Student: How can a small binder hold a site made mostly of loops, where polar groups mingle with scattered greasy side chains?

Tutor: It has to cover the greasy parts without leaving buried polar groups unpaired. Our target is an SMP-30/gluconolactonase/LRE family protein from Bacteroidota. Every structure and outcome we discuss is a computed prediction, not an assay result.

Student: The target sequence is: MKKLLFALFLISGTFACSDDDNDMDDIEVEQETYAIPGDTFYPEGIAFHQKSGDFFTGSTTNGDIVRVDAEDGDVTLFASGSQQNRAAATGMKIDPKDRLWVCGGASNTIQVLDIRGMLIKSWNTSTLFGSGFINDCVYDNTHIYFTDSNVQKIYRTNVTLDAPDEMEEWLTFTNSEIPYATGINANGIVNTPDNKYLIMVVSNSGKLYRIDKASKAIQEIALDAPVTAGDGLYLNGNVLYVSRNATNQIFPVTLNNEYTQGTLGAGFGTNLLFNTTLDKAGNYFLVVNGQLNRRVTNNPVLPFTVSRVAIP

The starting minibinder, our first baseline, is: MSDEHGHLLQGLSAEEFKSFLKKYNERHGTNLTEDEFFDKFVEYSKKSKVFDVKEAYKEFVEED

This is the structural model for those sequences.
Amino acid sequence: MKKLLFALFLISGTFACSDDDNDMDDIEVEQETYAIPGDTFYPEGIAFHQKSGDFFTGSTTNGDIVRVDAEDGDVTLFASGSQQNRAAATGMKIDPKDRLWVCGGASNTIQVLDIRGMLIKSWNTSTLFGSGFINDCVYDNTHIYFTDSNVQKIYRTNVTLDAPDEMEEWLTFTNSEIPYATGINANGIVNTPDNKYLIMVVSNSGKLYRIDKASKAIQEIALDAPVTAGDGLYLNGNVLYVSRNATNQIFPVTLNNEYTQGTLGAGFGTNLLFNTTLDKAGNYFLVVNGQLNRRVTNNPVLPFTVSRVAIP
Amino acid sequence: MSDEHGHLLQGLSAEEFKSFLKKYNERHGTNLTEDEFFDKFVEYSKKSKVFDVKEAYKEFVEED
């Protein structure tokens, strides 16, 4: 009813409007900004659910996850951080089994929830492997991989099993391969379309690394300029979109076919505010205005928002 | 301070940052504002060998 009334209102003066207009546009991303409730929410992660037209984002301060209708901006609490022992939510992804995977930042949790928000499994990497910072994740056809911003490791587990497997330390690297320094290091991560590589940004250095999943070989991607403060990533074809939080913009990086070289393009996005992560919804990015630089002084611009950003 | 150094604030709560500032001022006999303390930490971070931001702040507060 609401969609039909809204569509009819936009197509004023005709009763020949069919559902095909809305059905052919699988995704109704209709707001320029989405208000996220909570005066201390400080969102970081985002995942767009194609089947429902909703997106999820989570609080870095209390681990709550909200579900937002991208058509009308209606917000519901999807999962309580306190009830599920999730002190923070950072990067997140929806897997092919319709489950939400959630990184826990400094709490060192990794969790998977079903599409109703029920906890399927929780790991704590500080208990398993030592204290770190679980920042972001990406899946391929068989595994989901997790970045750690403080520890030079990538963790993974199987993504195809109904009952999740044990978490493993999949890759350990050194400063000679991927240098870390004080601050946020490994952050966003993507899988290449050929399923051969992971691409990971290090926020501190603004460098991108290609990781061969079969050999574990690590190669710095040669860039003409660094993507310093790179946070979330989205790869569309050979264009890697980098949300650079401290710049308040998103930057395209055009990669060669081997993912060994890239060219930094012009930043885009308006009215972004320490933008953390992004996901594609139809012809737009949904971009989280996390304001994490304002969290320490508790001086946010309220409400927190997710921005709809046209992809140039 | 619009800030190229925002990565040195990520991973801290407001309570933790205020606690580090209070401890620094107490130990060093200073009365730094949040901005002044952060600016000093930025300079310290360039020589720190610790990746974890919280541990780097702890190291900085305890520096002689």

The first candidate changes binder glutamate 34 to glycine and phenylalanine 51 to valine. Glu34 grazes target Thr297, while loop residue Phe51 lies against target Gln152, Tyr180 and Ala181. Does this variant retain less affinity than the baseline?

Tutor: No, it is predicted to hold more, and becomes the baseline. Val51 exchanges Gln152 for target Asn150 and keeps the backbone hydrogen bond to target Gly183, while Gly34 makes no lasting contact. Binder His7 gains Gly183 but loses its hydrogen bond to target Asn204. Valine may fit these loops better, though neither mutation is isolated.

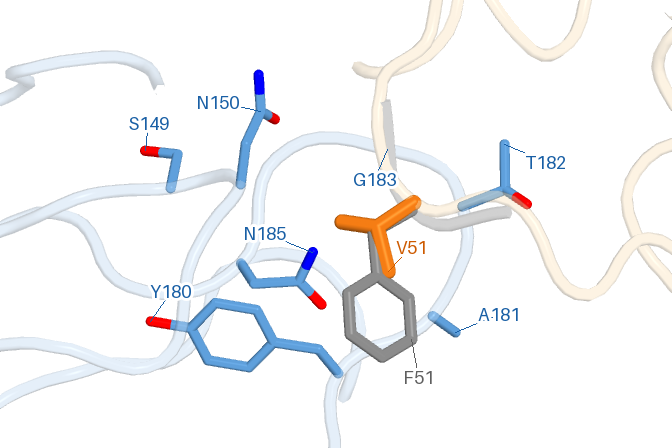
Phenylalanine 51 to valine near target Asn150, Tyr180 and Ala181, with the old side chain gray, the new one orange and target residues blue. In every panel, a dashed line is a polar contact in that particular model; the text goes by what most predictions agree on, which may be fewer bonds.

Student: How would you describe the impact of leucine 9 to serine with alanine 14 to leucine? Both helical positions touch target Val296, and Leu9 also meets target Asn293.

Tutor: Strongly negative, most likely, so the baseline stands. The binder can no longer be placed reliably. Serine may strip nonpolar cover from Val296, or the new leucine may crowd it.

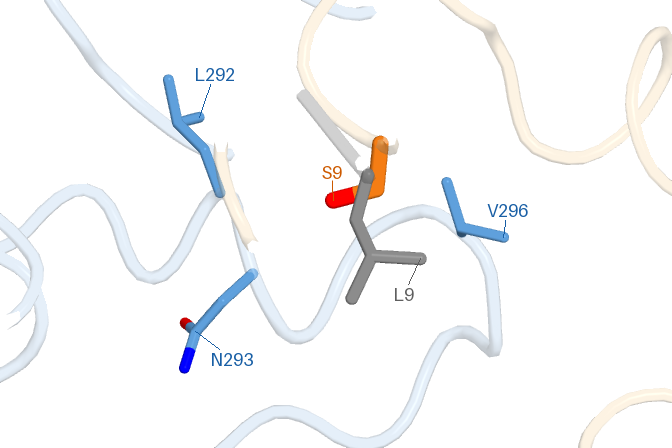
Leucine 9 to serine near target Leu292, Asn293 and Val296.

Student: In the first helix, Gly6 brushes target Phe274, and His7 rests on target Gly183 and Ile184. Tell me what glycine 6 to tyrosine with histidine 7 to methionine does to affinity.

Tutor: It leaves predicted affinity about unchanged, and we keep the baseline. Tyr6 reaches target Phe274, Leu292 and Asn293, and Met7 meets target Ile184, Ser203 and Asn204. Binder Asp3 gains Asn293, but binder Gln10 loses Phe274 and Leu292, so gains and losses may cancel.

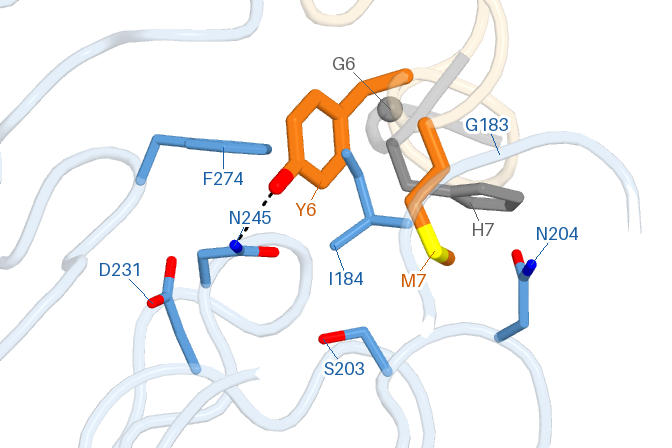
Glycine 6 to tyrosine and histidine 7 to methionine near target Ile184, Asn204 and Phe274.

Student: Val51 sits against target Asn150, Tyr180 and Ala181, and its neighbor Asp52 hydrogen-bonds to Asn150. Does valine 51 to phenylalanine with aspartate 52 to glutamate weaken or strengthen binding?

Tutor: It weakens predicted binding, so both are dropped. No dependable placement emerges. Since the starting design accommodates Phe51, the longer glutamate may contribute by overshooting Asn150, but the effects are entangled.

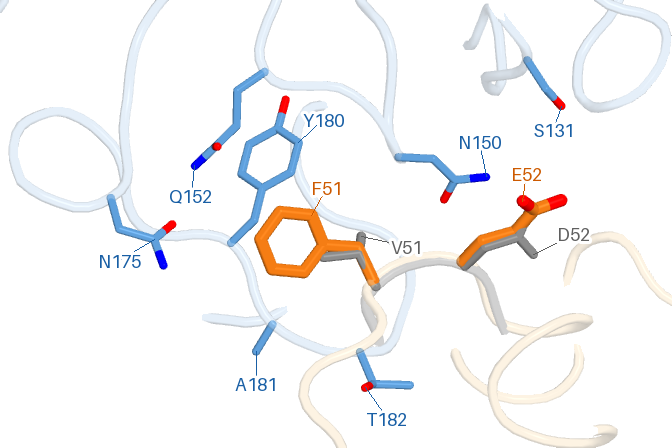
Valine 51 to phenylalanine and aspartate 52 to glutamate near target Asn150, Gln152 and Tyr180.

Student: Can you advise me whether histidine 7 to arginine weakens or strengthens the grip? His7 still lies on target Gly183 and Ile184.

Tutor: It greatly weakens the modelled grip, and His7 stays. The binder's position becomes uncertain. A long, positively charged side chain probably suits this largely nonpolar spot poorly.

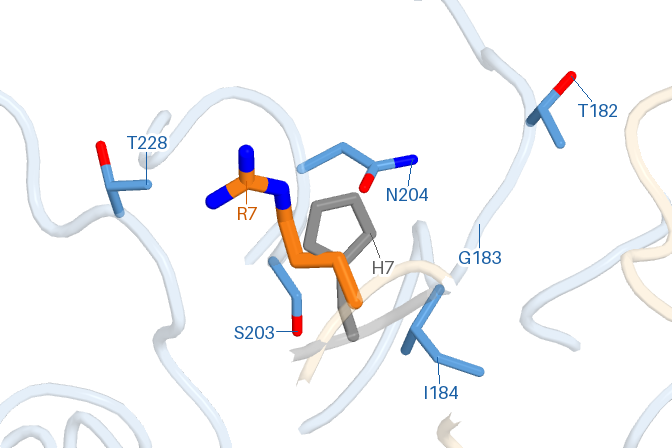
Histidine 7 to arginine near target Gly183, Ile184 and Asn204.

Student: Phe41, in the third helix, has no lasting contact with the target. Does the phenylalanine 41 to asparagine variant outperform the baseline?

Tutor: No, it is predicted to underperform badly and is set aside. No trustworthy complex appears, which target contacts cannot explain. Perhaps the ring supports the binder's own core, a job that small, polar asparagine does poorly.

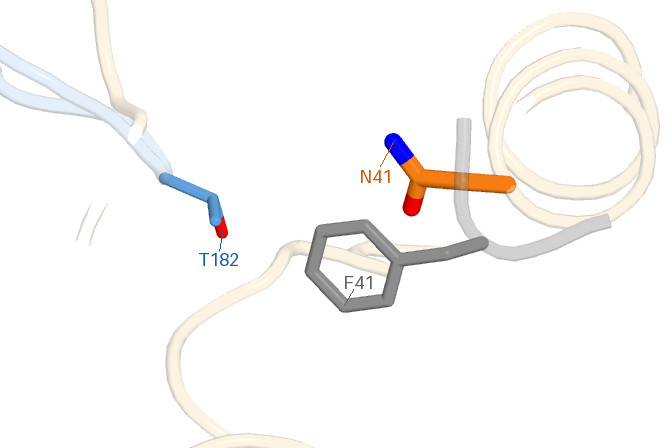
Phenylalanine 41 to asparagine, overlaid on the earlier design's pose, with target Thr182.

Student: Ala14 touches target Val296 from near the start of the second helix. Does the alanine 14 to proline variant retain less affinity?

Tutor: No, it is expected to hold more, and becomes the baseline. Pro14 touches the same valine, so new partners are not the explanation. Proline is often comfortable in a helix's first turn and may stiffen this one while offering a compact nonpolar surface.

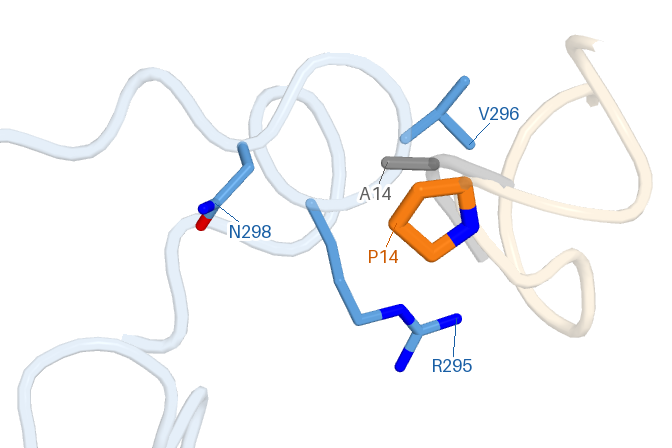
Alanine 14 to proline near target Arg295, Val296 and Asn298.

Student: How would you describe the impact of glycine 6 to alanine? Gly6 now just skims target Phe274 and Asn293.

Tutor: Strongly positive, most likely, and we carry it forward. Ala6 settles against both residues, and binder Asp3 gains Asn293, though binder Gln10 loses target Leu292. The methyl group plausibly fills a gap and steadies the helix. Tyrosine also reaches this patch, but its bulk or the accompanying Met7 may offset the benefit.

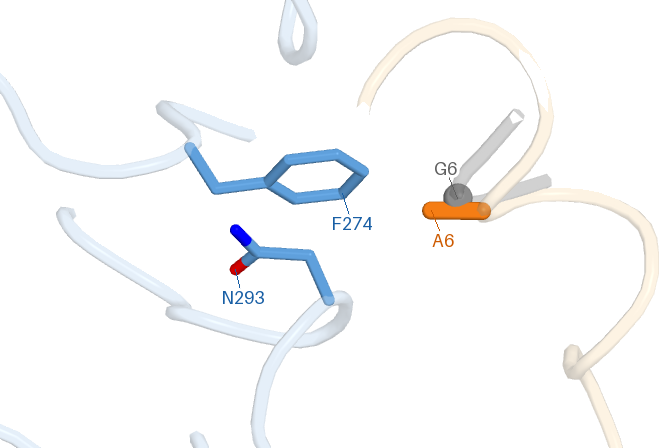
Glycine 6 to alanine beside target Phe274 and Asn293.

Student: Leu9 leans on target Val296. Tell me what leucine 9 to isoleucine does to affinity.

Tutor: It lowers predicted affinity, so leucine stays. Ile9 still meets Val296, and binder Gln10 gains target Phe274 and Leu292, but Asp3 loses Asn293. Isoleucine branches close to the backbone, which may nudge the helix out of its preferred seat.

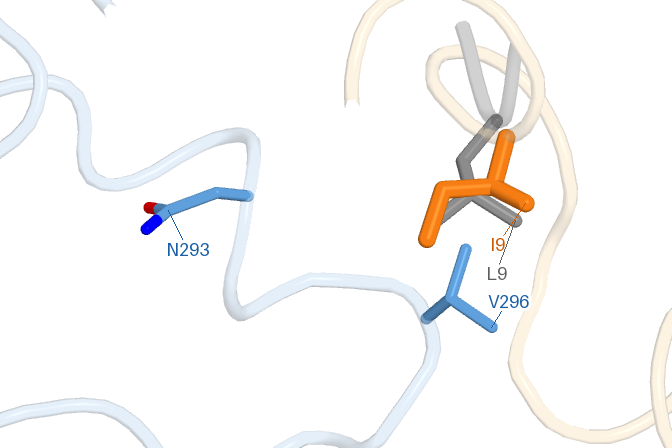
Leucine 9 to isoleucine beside target Asn293 and Val296.

Student: His7 contacts target Gly183 and Ile184 and now hydrogen-bonds to the Ile184 backbone, while Gly34 has no regular partner. Does histidine 7 to alanine with glycine 34 to glutamine weaken or strengthen binding?

Tutor: It weakens computed binding, and neither is kept. Ala7 still touches Ile184 but loses Gly183 and the hydrogen bond, while Gln34 only grazes target Thr297. Losing the histidine ring is the likelier cause, although the pairing prevents certainty.

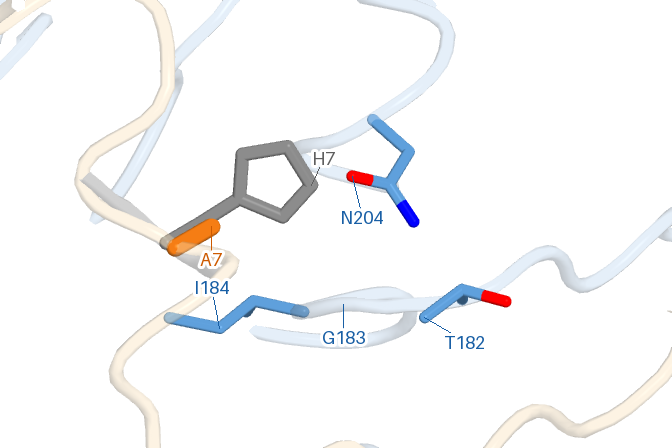
Histidine 7 to alanine near target Gly183, Ile184 and Asn204.

Student: Next come serine 2 to lysine, glutamine 10 to phenylalanine and arginine 27 to lysine. Only Gln10, in a loop, has a steady partner, target Ile184. Do they weaken or strengthen the grip?

Tutor: They strengthen the predicted grip, and all enter the baseline. Phe10 spans target Ile184, Phe274 and Leu292, while neither lysine engages the target consistently. Covering that greasy patch might help, but the lysines could also act indirectly.

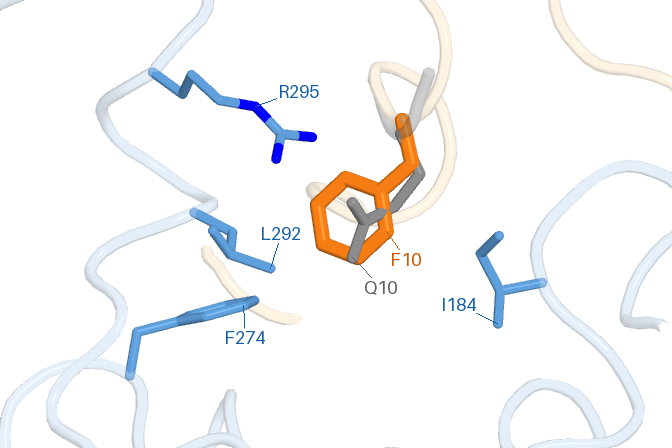
Glutamine 10 to phenylalanine near target Ile184, Phe274 and Leu292.

Student: Phe17 in the second helix meets target Val296, and Ser45 in the third meets target Thr182. Does phenylalanine 17 to aspartate with serine 45 to methionine outperform the baseline?

Tutor: No, it is predicted to fall far short, so we discard it. The binder finds no convincing position. Aspartate puts charge where a ring covered valine, and methionine may crowd Thr182; either could be responsible.

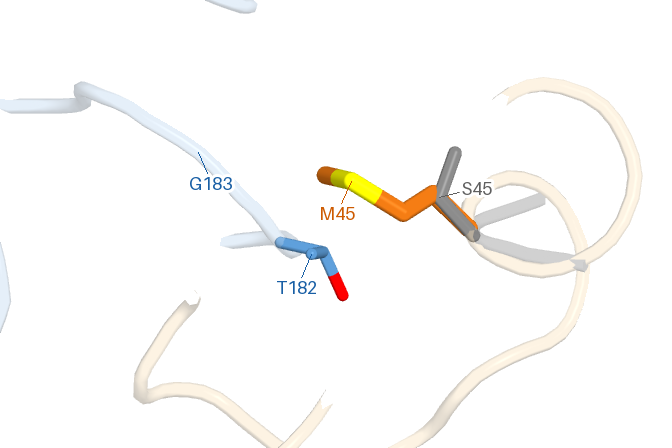
Serine 45 to methionine, overlaid on the earlier design's pose, near target Thr182 and Gly183.

Student: Consider phenylalanine 10 to alanine with glycine 34 to glutamate. Phe10 covers target Ile184, Phe274 and Leu292, and Gly34 remains without a partner. Does this variant retain less affinity?

Tutor: No, it is predicted to hold more, and becomes the baseline. Ala10 keeps only Ile184, and Glu34 brushes target Thr297. The contacts do not explain the gain, but the ring seems dispensable. Restoring glutamate may steady the third helix, since glycine is a poor helix former.

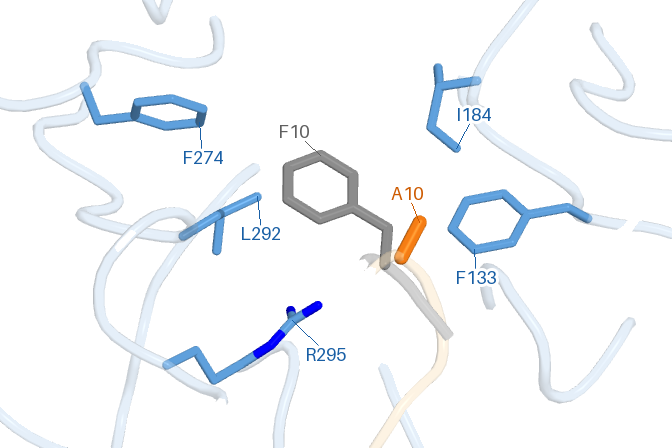
Phenylalanine 10 to alanine near target Ile184, Phe274 and Leu292.

Student: Loop residue Ser48 lightly touches target Thr182. How would you describe the impact of serine 48 to aspartate?

Tutor: Strongly negative, most likely, so serine stays. The complex cannot be modelled with confidence. A charged group may be hard to accommodate beside Thr182, or may reshape the binder loop that pairs with the target's backbone.

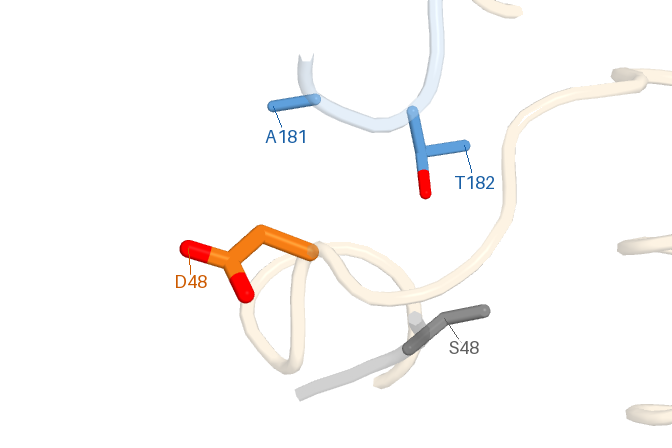
Serine 48 to aspartate, overlaid on the earlier design's pose, near target Ala181 and Thr182.

Student: Which design comes out best overall?

Tutor: The current baseline, which differs from the start by Lys2, Ala6, Ala10, Pro14, Lys27 and Val51. It is predicted to bind far better, with a confidently modelled interface. Its sequence is: MKDEHAHLLAGLSPEEFKSFLKKYNEKHGTNLTEDEFFDKFVEYSKKSKVVDVKEAYKEFVEED

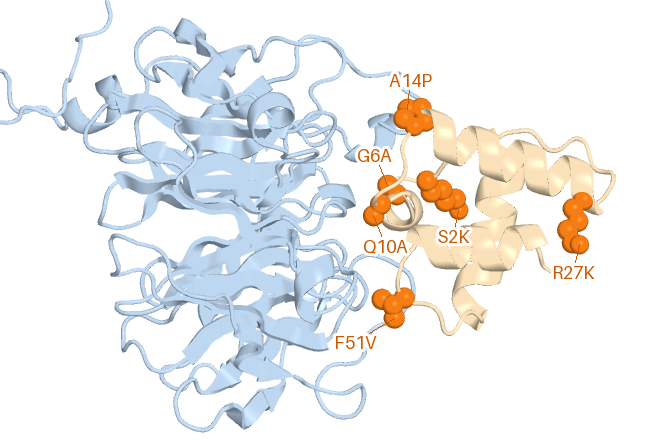
The final complex, with the target pale blue, the binder pale orange and side chains that differ from the start as orange spheres.

Student: What does this target want from a binder?

Tutor: The predictions favor a close fit from mostly modest side chains. Against target Phe274 and Asn293, they favor alanine at binder position 6, with Asp3 hydrogen-bonding to Asn293. Around target Val296, they favor nonpolar Leu9, Pro14 and Phe17.

Along the target loop from Tyr180 to Ile184, the preferred design has His7 bonding to the Ile184 backbone, small serines at 45 and 48, and backbone hydrogen bonds from Val50 and Val51. Beside these, Asp52 pairs with target Asn150. Position 10 appears to need no bulk.

The predictions disfavor arginine at 7, isoleucine at 9, aspartate at 48 and asparagine in place of Phe41. Polar replacements facing Val296 and longer side chains at 45 or 52 also look risky, though that evidence comes only from paired mutations.